Our target was an archaeal nucleotide pyrophosphohydrolase, or possibly one domain of it. The site lay almost entirely on helices, where a surface rich in acidic side chains was broken by two tryptophans and a few other nonpolar residues.

This was the target's sequence: MDLKYIQEKMKELYYVKDSERGVYATFTWLVEEVGELAEALLSKNKDSLEEELADVLAWTVSVANLVGIDLEEALRKKYHI

The binder was a nanobody, numbered here sequentially along its chain, and it began as: QVQLVETGGGLVQTGGSLRLSCKASGRTFSDYLMGWFRQAPGKERDFVAKIGRFLGPTTYADSVKGRFTISRDNASNMVYLLMNNLKPEDTAVYYCAAGRSSSPASEEAEAYDYWGQGTQVTVSS

Folding the sequences together gives this model.
């Protein structure tokens, strides 16, 4: 499972809703989720950490889709990987 | 466990306003994403609004955007739904719901673990 596949799947599932909400509101939900991740880290609950990390990534991908950025290519260019 | 009780429903004329309240008891209320759903007779339960726990971001169904406002008061364990400019199609039983995570899937009823009994809202023409 690669990042291009994940971006396409998230677009299929959520792009219409995310687009109607708008990029700034969608980003605010990402920041909300980062707060949930921080709480999970402080509590050391491994099951919560898994869920919160997945959600942070999902919201990040949603933002990338809204702004039209291919994350795999962006990472490759920035980090030479 | 958290227990949820909705109040404030009733009969109102088209164009009118109502404010629904949801009181939570049990565990720490501030630990939950809160949402409102509604179910009209013969229809499936539909998403209305949700509010996050930290920054308090909100999302609304397109059919209510601009007319309804969700808010929460964590000190009193309350969630509110202020409904303005009500229309006959808003007639439904309204449910308060609490969930664990603000995931992209949290407009789905399956994302919520706890539900109230509901309060009837009827909008007459």
């Amino acid at each position: 499972m690669d990042l291009k596949y994940i971006q396409e799947k998230m677009k299929e599932l959520y792009y219409v809703k995310d687009s109607e909400r708008g990029v700034y509101a969608t980003f605010t939900w990402l920041v909300e989720e980062v707060g949930e991740l921080a709480e999970a880290l402080l509590s050391k609950n491994k099951d919560s950490l898994e869920e919160e990390l997945a959600d942070v990534l999902a919201w990040t991908v949603s933002v990338a889709n809204l702004v039209g950025i291919d994350l795999e290519e962006a990472l490759r260019k920035k980090y030479h990987i | 466990q958290v227990q949820l009780v909705e109040t404030g429903g009733g009969l109102v004329q088209t164009g009118g306003s109502l404010r629904l309240s949801c009181k939570a008891s049990g565990r720490t209320f501030s630990d939950y994403l809160m949402g409102w759903f509604r179910q009209a007779p013969g229809k499936e339960r539909d998403f209305v609004a949700k509010i996050g726990r930290f920054l308090g971001p909100t999302t609304y169904a397109d059919s209510v955007k601009g007319r309804f406002t969700i808010s929460r008061d964590n000190a009193s364990n309350m969630v509110y739904l202020l409904m303005n400019n009500l229309k006959p199609e808003d007639t439904a039983v309204y449910y308060c719901a609490a969930g664990r995570s603000s995931s992209p899937a949290s407009e789905e009823a399956e994302a919520y673990d706890y539900w109230g009994q509901g309060t009837q809202v009827t909008v007459s023409s």

Every structure, and every verdict on whether a swap helped binding, came from computation rather than measurement. A script made each variant from the best design so far, which I'll call the incumbent.

We began with S102R and E108P, a variant predicted to bind less tightly than the starting design. In CDR3, S102 had rested against target W29 and hydrogen-bonded to E36 and W59, while E108 had formed a salt bridge with target K17. Arginine may have been too large, and proline removed a charge, but no reliable pose emerged to tell us more.

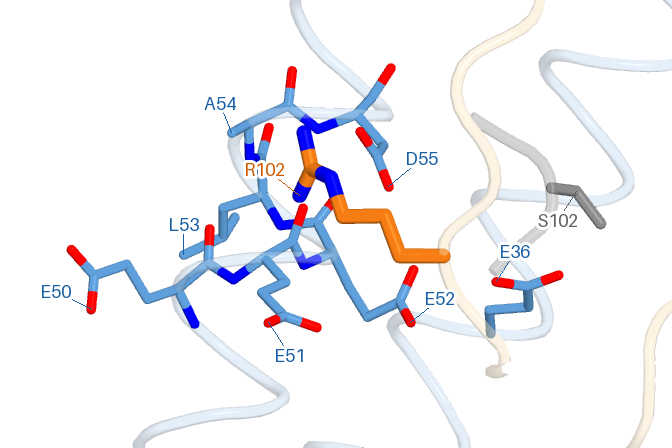
S102R is laid onto the earlier pose near target E36, E51 and D55, with the old side chain gray, the new one orange and target residues blue. Here and below, any dashes link polar atoms that lie close in one sampled model; the text counts only contacts that most of the models share.

The computed outcome of S103A with P104I was a loss in target engagement. The binder's S103 had only grazed the target, but P104 had nestled among target M10, Y14, A58 and W59. The variant could not be placed with confidence, so I can only suggest that proline's rigid ring helped shape the loop.

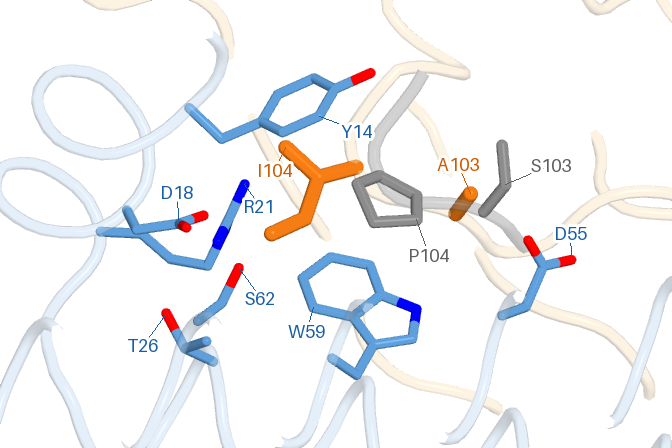
S103A and P104I are overlaid on the earlier pose beside target Y14, D55 and W59.

With L55F, P57K and T58Y in CDR2, the binder was expected to bind less readily. L55 had touched target V31, P57 had lain across target T28, W29 and E32, and T58 had just brushed W29. Three larger side chains might have crowded that helix, though the new arrangement was uncertain.

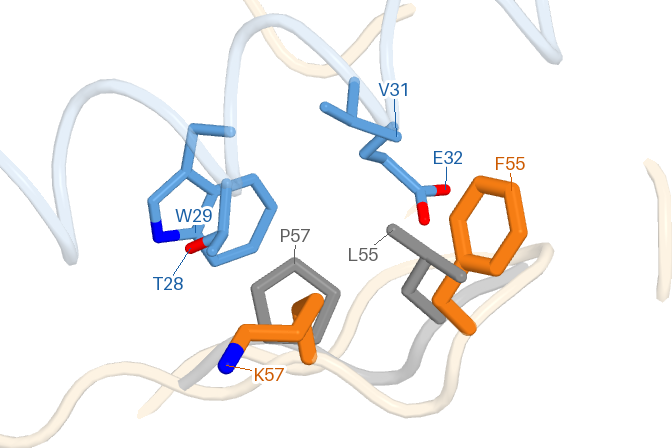
L55F and P57K appear with target T28, W29, V31 and E32.

The L55Y and R100Y variant, set against the incumbent, was a weaker binder in the prediction. It gave up the leucine beside target V31 and the arginine that had paired with target E51. Without a dependable pose, neither tyrosine could be singled out.

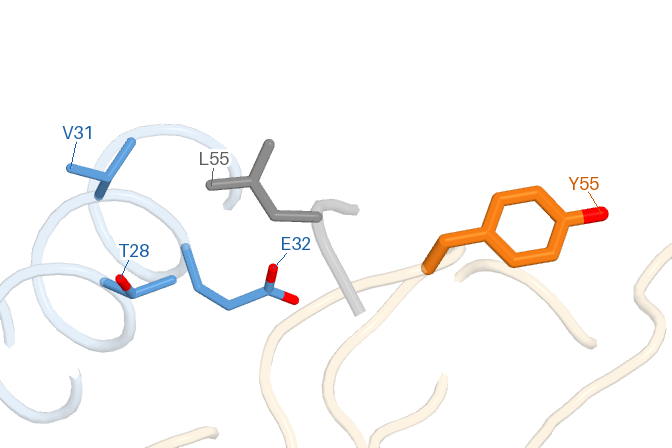
L55Y is laid onto the earlier pose near target T28, V31 and E32.

When P57V and S103G were made, the binder was predicted to bind better, and both swaps were carried forward. Valine kept proline's contacts with target T28, W29 and E32, and glycine, like serine, only skimmed target E33, D55 and W59. The differences lay nearby: binder R53 gained a salt bridge to target E52, binder T59 settled against target W29, and binder D31 no longer sat near the like charge of target E39, although binder F54 lost some packing. Perhaps the pair let the loops seat differently.

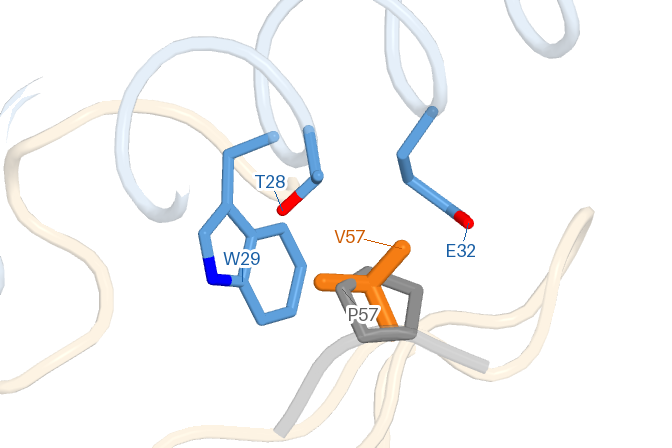
P57V is shown against target T28, W29 and E32.

Next came L55P, T59S and G103L, modelled as binding far less tightly than the new incumbent. Proline lacks a backbone NH, which could have disrupted position 55's hydrogen bond to target E32. Serine removed a methyl group beside target W29, and leucine added bulk where glycine had none. These remained suspicions, since no convincing complex emerged.

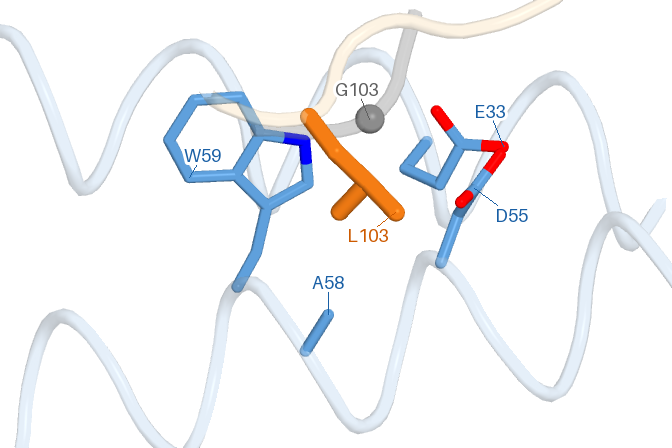
G103L is overlaid on the earlier pose among target E33, D55, A58 and W59.

For E107D with E108P, the predicted result was a loss of binding. These CDR3 glutamates had formed salt bridges with target R21 and K17, respectively. The shorter aspartate only brushed K17, and proline made no lasting contact. This basic corner of the site seemed to need acidic side chains with enough reach.

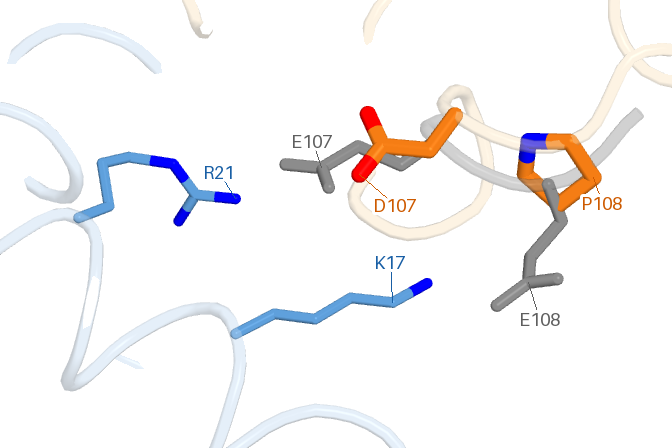
E107D and E108P appear with target K17 and R21.

Carrying L55R, G103V and E108F, the binder was expected to bind much less readily. The swaps put a charge where leucine had met target V31, added a branched side chain near target W59, and removed the partner of target K17. Any could have hurt, and the pose was too uncertain to say which.

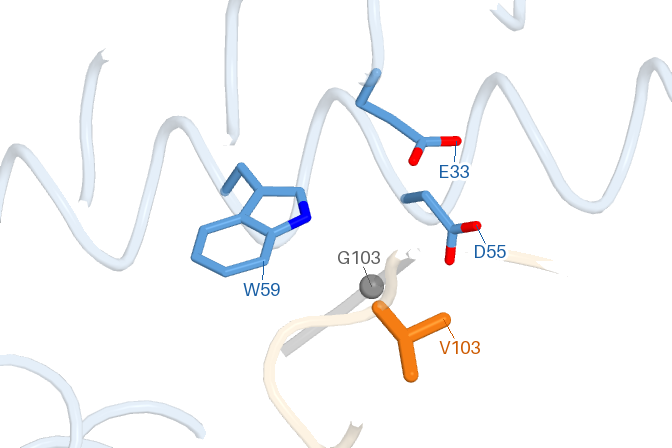
G103V is shown beside target E33, D55 and W59.

The R53Y and F54I variant was computed to be about as strong a binder as the incumbent, which stayed in place. Tyrosine still lay against target E36 but gave up arginine's salt bridges to E36 and E52. Isoleucine touched target E32, G35 and E36, where phenylalanine had touched G35 and E39. Both positions kept their backbone hydrogen bonds to E32, and new contacts may have offset the lost charge pairs.

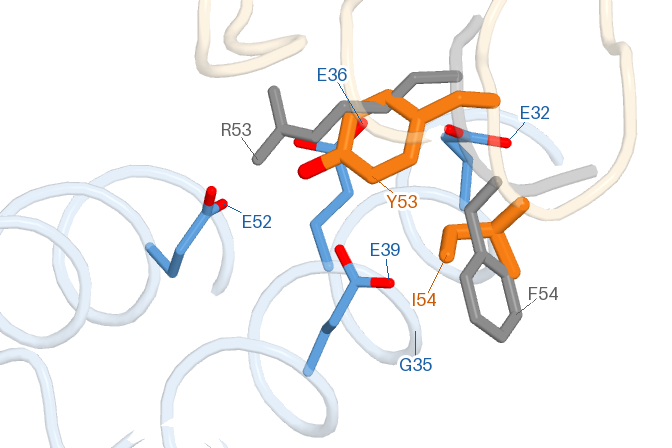
R53Y and F54I appear with target E32, G35, E36, E39 and E52.

When G52A was made together with R53Y and F54I, predicted binding improved, and all three entered the incumbent. Glycine had scarcely reached target W29 and E32, whereas alanine packed against both. Because the other two swaps had been neutral without it, we could credit the alanine, at least in their company. Its methyl group probably filled a small gap.

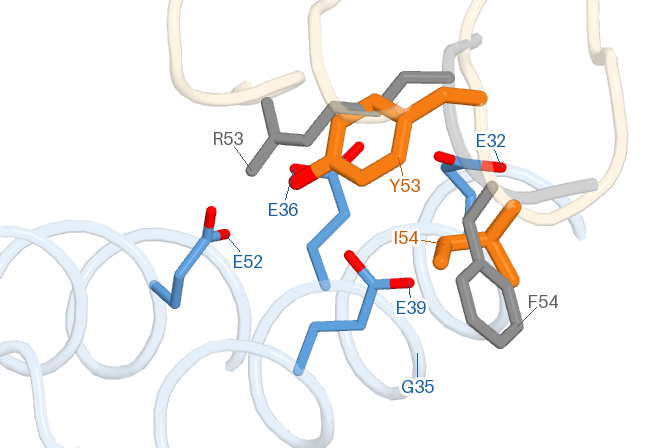
R53Y and F54I are shown in this variant near target E32, G35, E36, E39 and E52.

The R100D and S102I variant was predicted to bind far less tightly. By now R100 only skirted target E36, E51 and E52, but aspartate would have brought a negative charge toward those acids. Isoleucine removed the hydroxyl through which S102 bonded to target E36. Both explanations were plausible, though no trustworthy pose backed them.

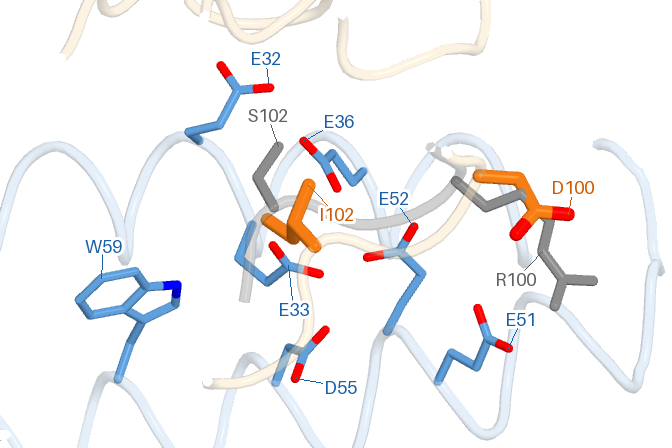
R100D and S102I are laid onto the earlier pose near target E33, E36, E51 and E52.

The modelled outcome of I54P, L55V and R100E was a large loss, with no clear placement on the target. Binder residues 54 and 55 had both held target E32 through their backbones, an arrangement proline could have broken. Glutamate at 100 again risked repulsion from the target's acids.

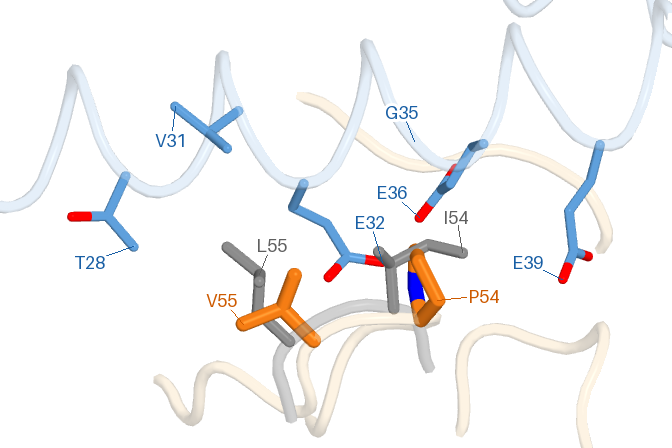
I54P and L55V are overlaid on the earlier pose along target V31, E32, G35 and E36.

With Y53W, R100S and G103D, the binder was expected to engage much less readily. Tryptophan enlarged the ring lying on target E36, serine removed a positive charge, and aspartate added a negative one near target E33 and D55. Crowding and repulsion were reasonable guesses, but the geometry remained unresolved.

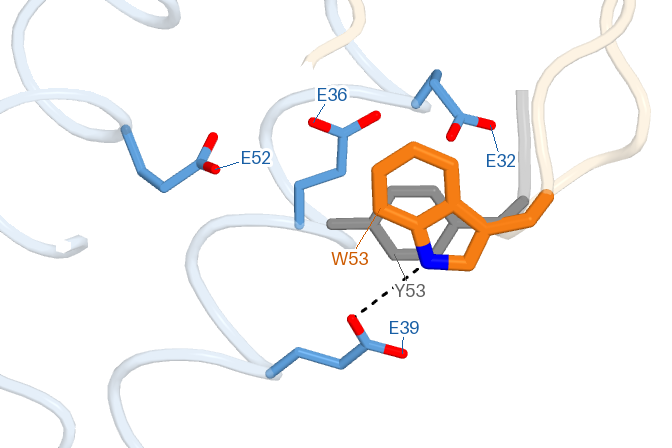
Y53W appears with target E32, E36, E39 and E52.

Against the incumbent, the I54F and P104L variant was a weaker predicted binder. Phenylalanine lost isoleucine's packing against target E36. Leucine touched the same target residues as proline, M10, Y14, A58 and W59, so the contacts revealed no cost there, although the loop may have lost stiffness.

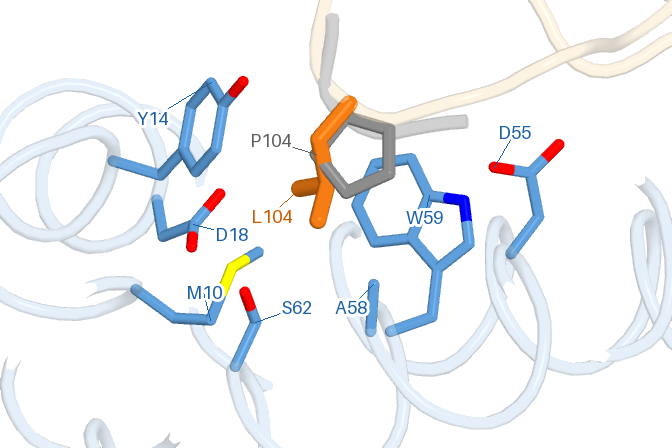
P104L is shown among target M10, Y14, A58 and W59.

When I54L and S101N were made, computed binding was worse. Leucine still touched target G35 but no longer packed against E32 or E36. S101 had hydrogen-bonded to target E33, E52 and D55, while asparagine merely grazed D55. Even conservative swaps could apparently spoil the fit through shape.

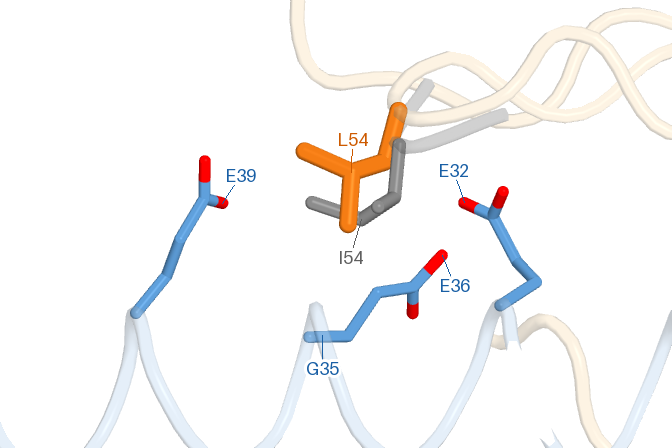
I54L appears beside target E32, G35, E36 and E39.

The Y53R, S102A and P104K variant was modelled as binding far less tightly. Arginine gained a salt bridge to target E39, but alanine lost serine's hydrogen bonds to target E36. Lysine kept proline's neighbors and bonded to target D18 and S62, yet brought its charge close to target R21. The new salt bridges seemingly could not repay the costs.

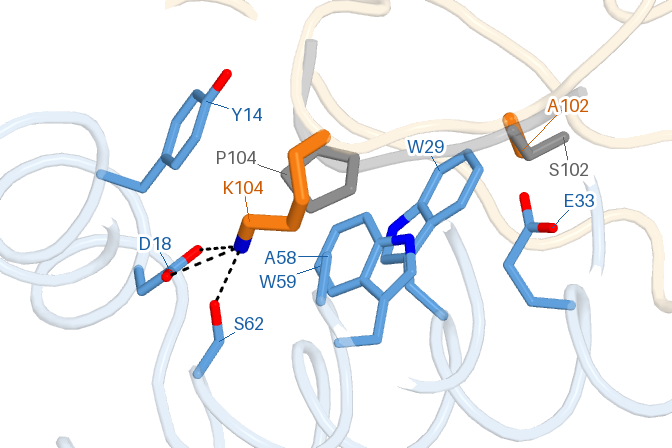
S102A and P104K are shown with target Y14, D18, W29, E33, W59 and S62.

For S101G with G103I, the prediction was a large loss in engagement. Glycine removed the hydroxyl that had bonded to target E33, E52 and D55, and isoleucine probably needed more room than position 103 offered. No reliable pose was available to check this.

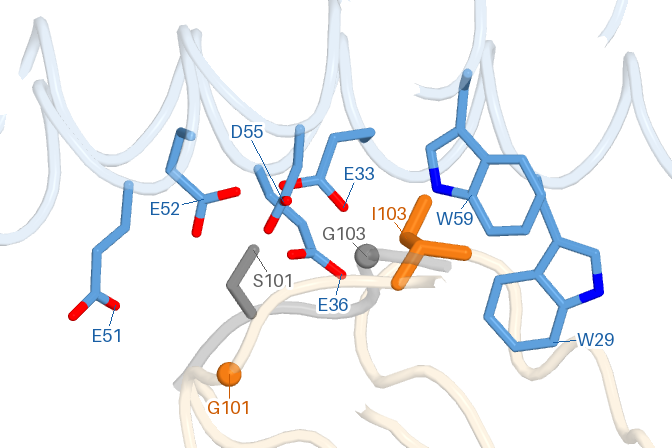
S101G and G103I are laid onto the earlier pose near target E33, E52, D55 and W59.

Given L55Y and G103P, the binder was expected to bind far less readily, and its position was uncertain. Tyrosine may have fitted poorly where leucine met target V31 and E32, while proline would have restricted the flexible backbone near target D55.

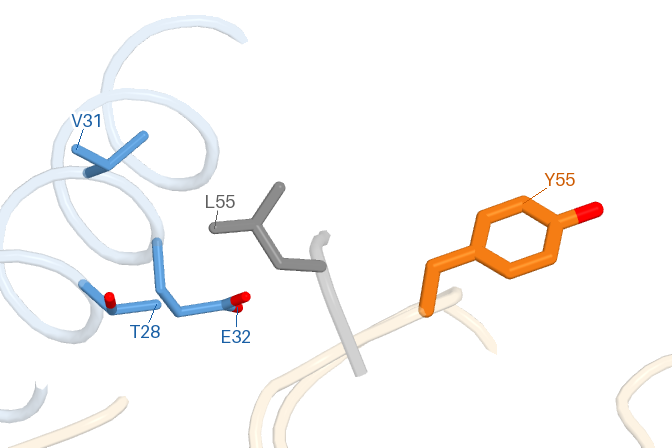
L55Y is overlaid on the earlier pose beside target T28, V31 and E32.

The G99R and A105N variant was predicted to be a stronger binder than the incumbent, and both CDR3 swaps were kept. Position 99 made no steady target contact before or after, and position 105 still only brushed target Y14. Binder L33 regained its packing against target W29. Added positive charge might have suited the acidic site, but the contacts did not really explain the gain.

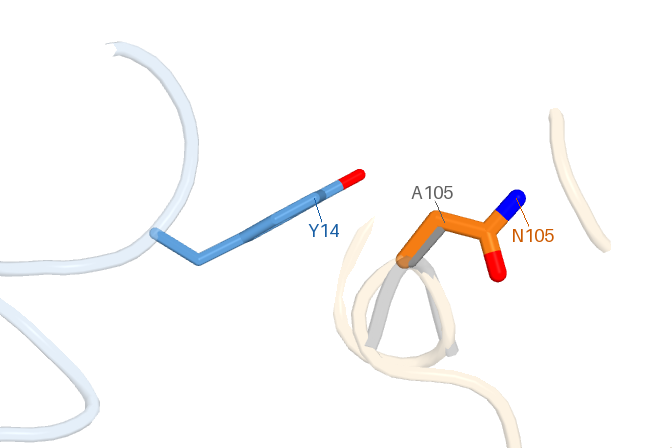
A105N is shown beside target Y14.

That variant was the best overall, combining G52A, R53Y, F54I, P57V, G99R, S103G and A105N. Its predicted binding was far better than the starting design's, with moderate confidence in the modelled interface.

Its sequence was: QVQLVETGGGLVQTGGSLRLSCKASGRTFSDYLMGWFRQAPGKERDFVAKIAYILGVTTYADSVKGRFTISRDNASNMVYLLMNNLKPEDTAVYYCAARRSSGPNSEEAEAYDYWGQGTQVTVSS

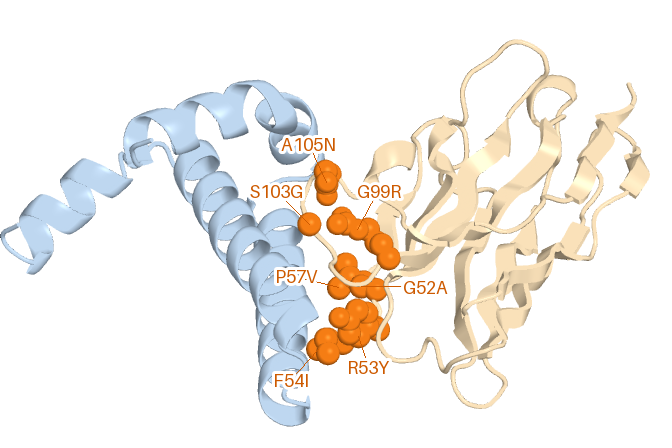
The whole final complex shows the target in pale blue and the binder in pale orange, with side chains that differ from the start as orange spheres.

So what did this target want? In the binder's CDR2, the predictions favored alanine at 52 and aliphatic side chains at 54, 55 and 57, fitted along the target helix from T28 to E36. The backbone of binder residues 53 to 55 held target E32, with tyrosine workable at 53, and binder T59 hydrogen-bonded to target W29.

In CDR3, they favored serines at 101 and 102 to bond with the target's acids, glycine at 103, and proline at 104 against target M10, Y14, A58 and W59. They also favored keeping the glutamates at 107 and 108, toward target K17 and R21, although only 107 retained a salt bridge in the final model.

Because the swaps came in groups, the warnings rested on patterns more than on isolated tests. The predictions went against variants with bulk at binder positions 102 or 103, aromatic rings at 55, proline at 54 or 55, or an acid at 100 or 103 facing an already acidic surface.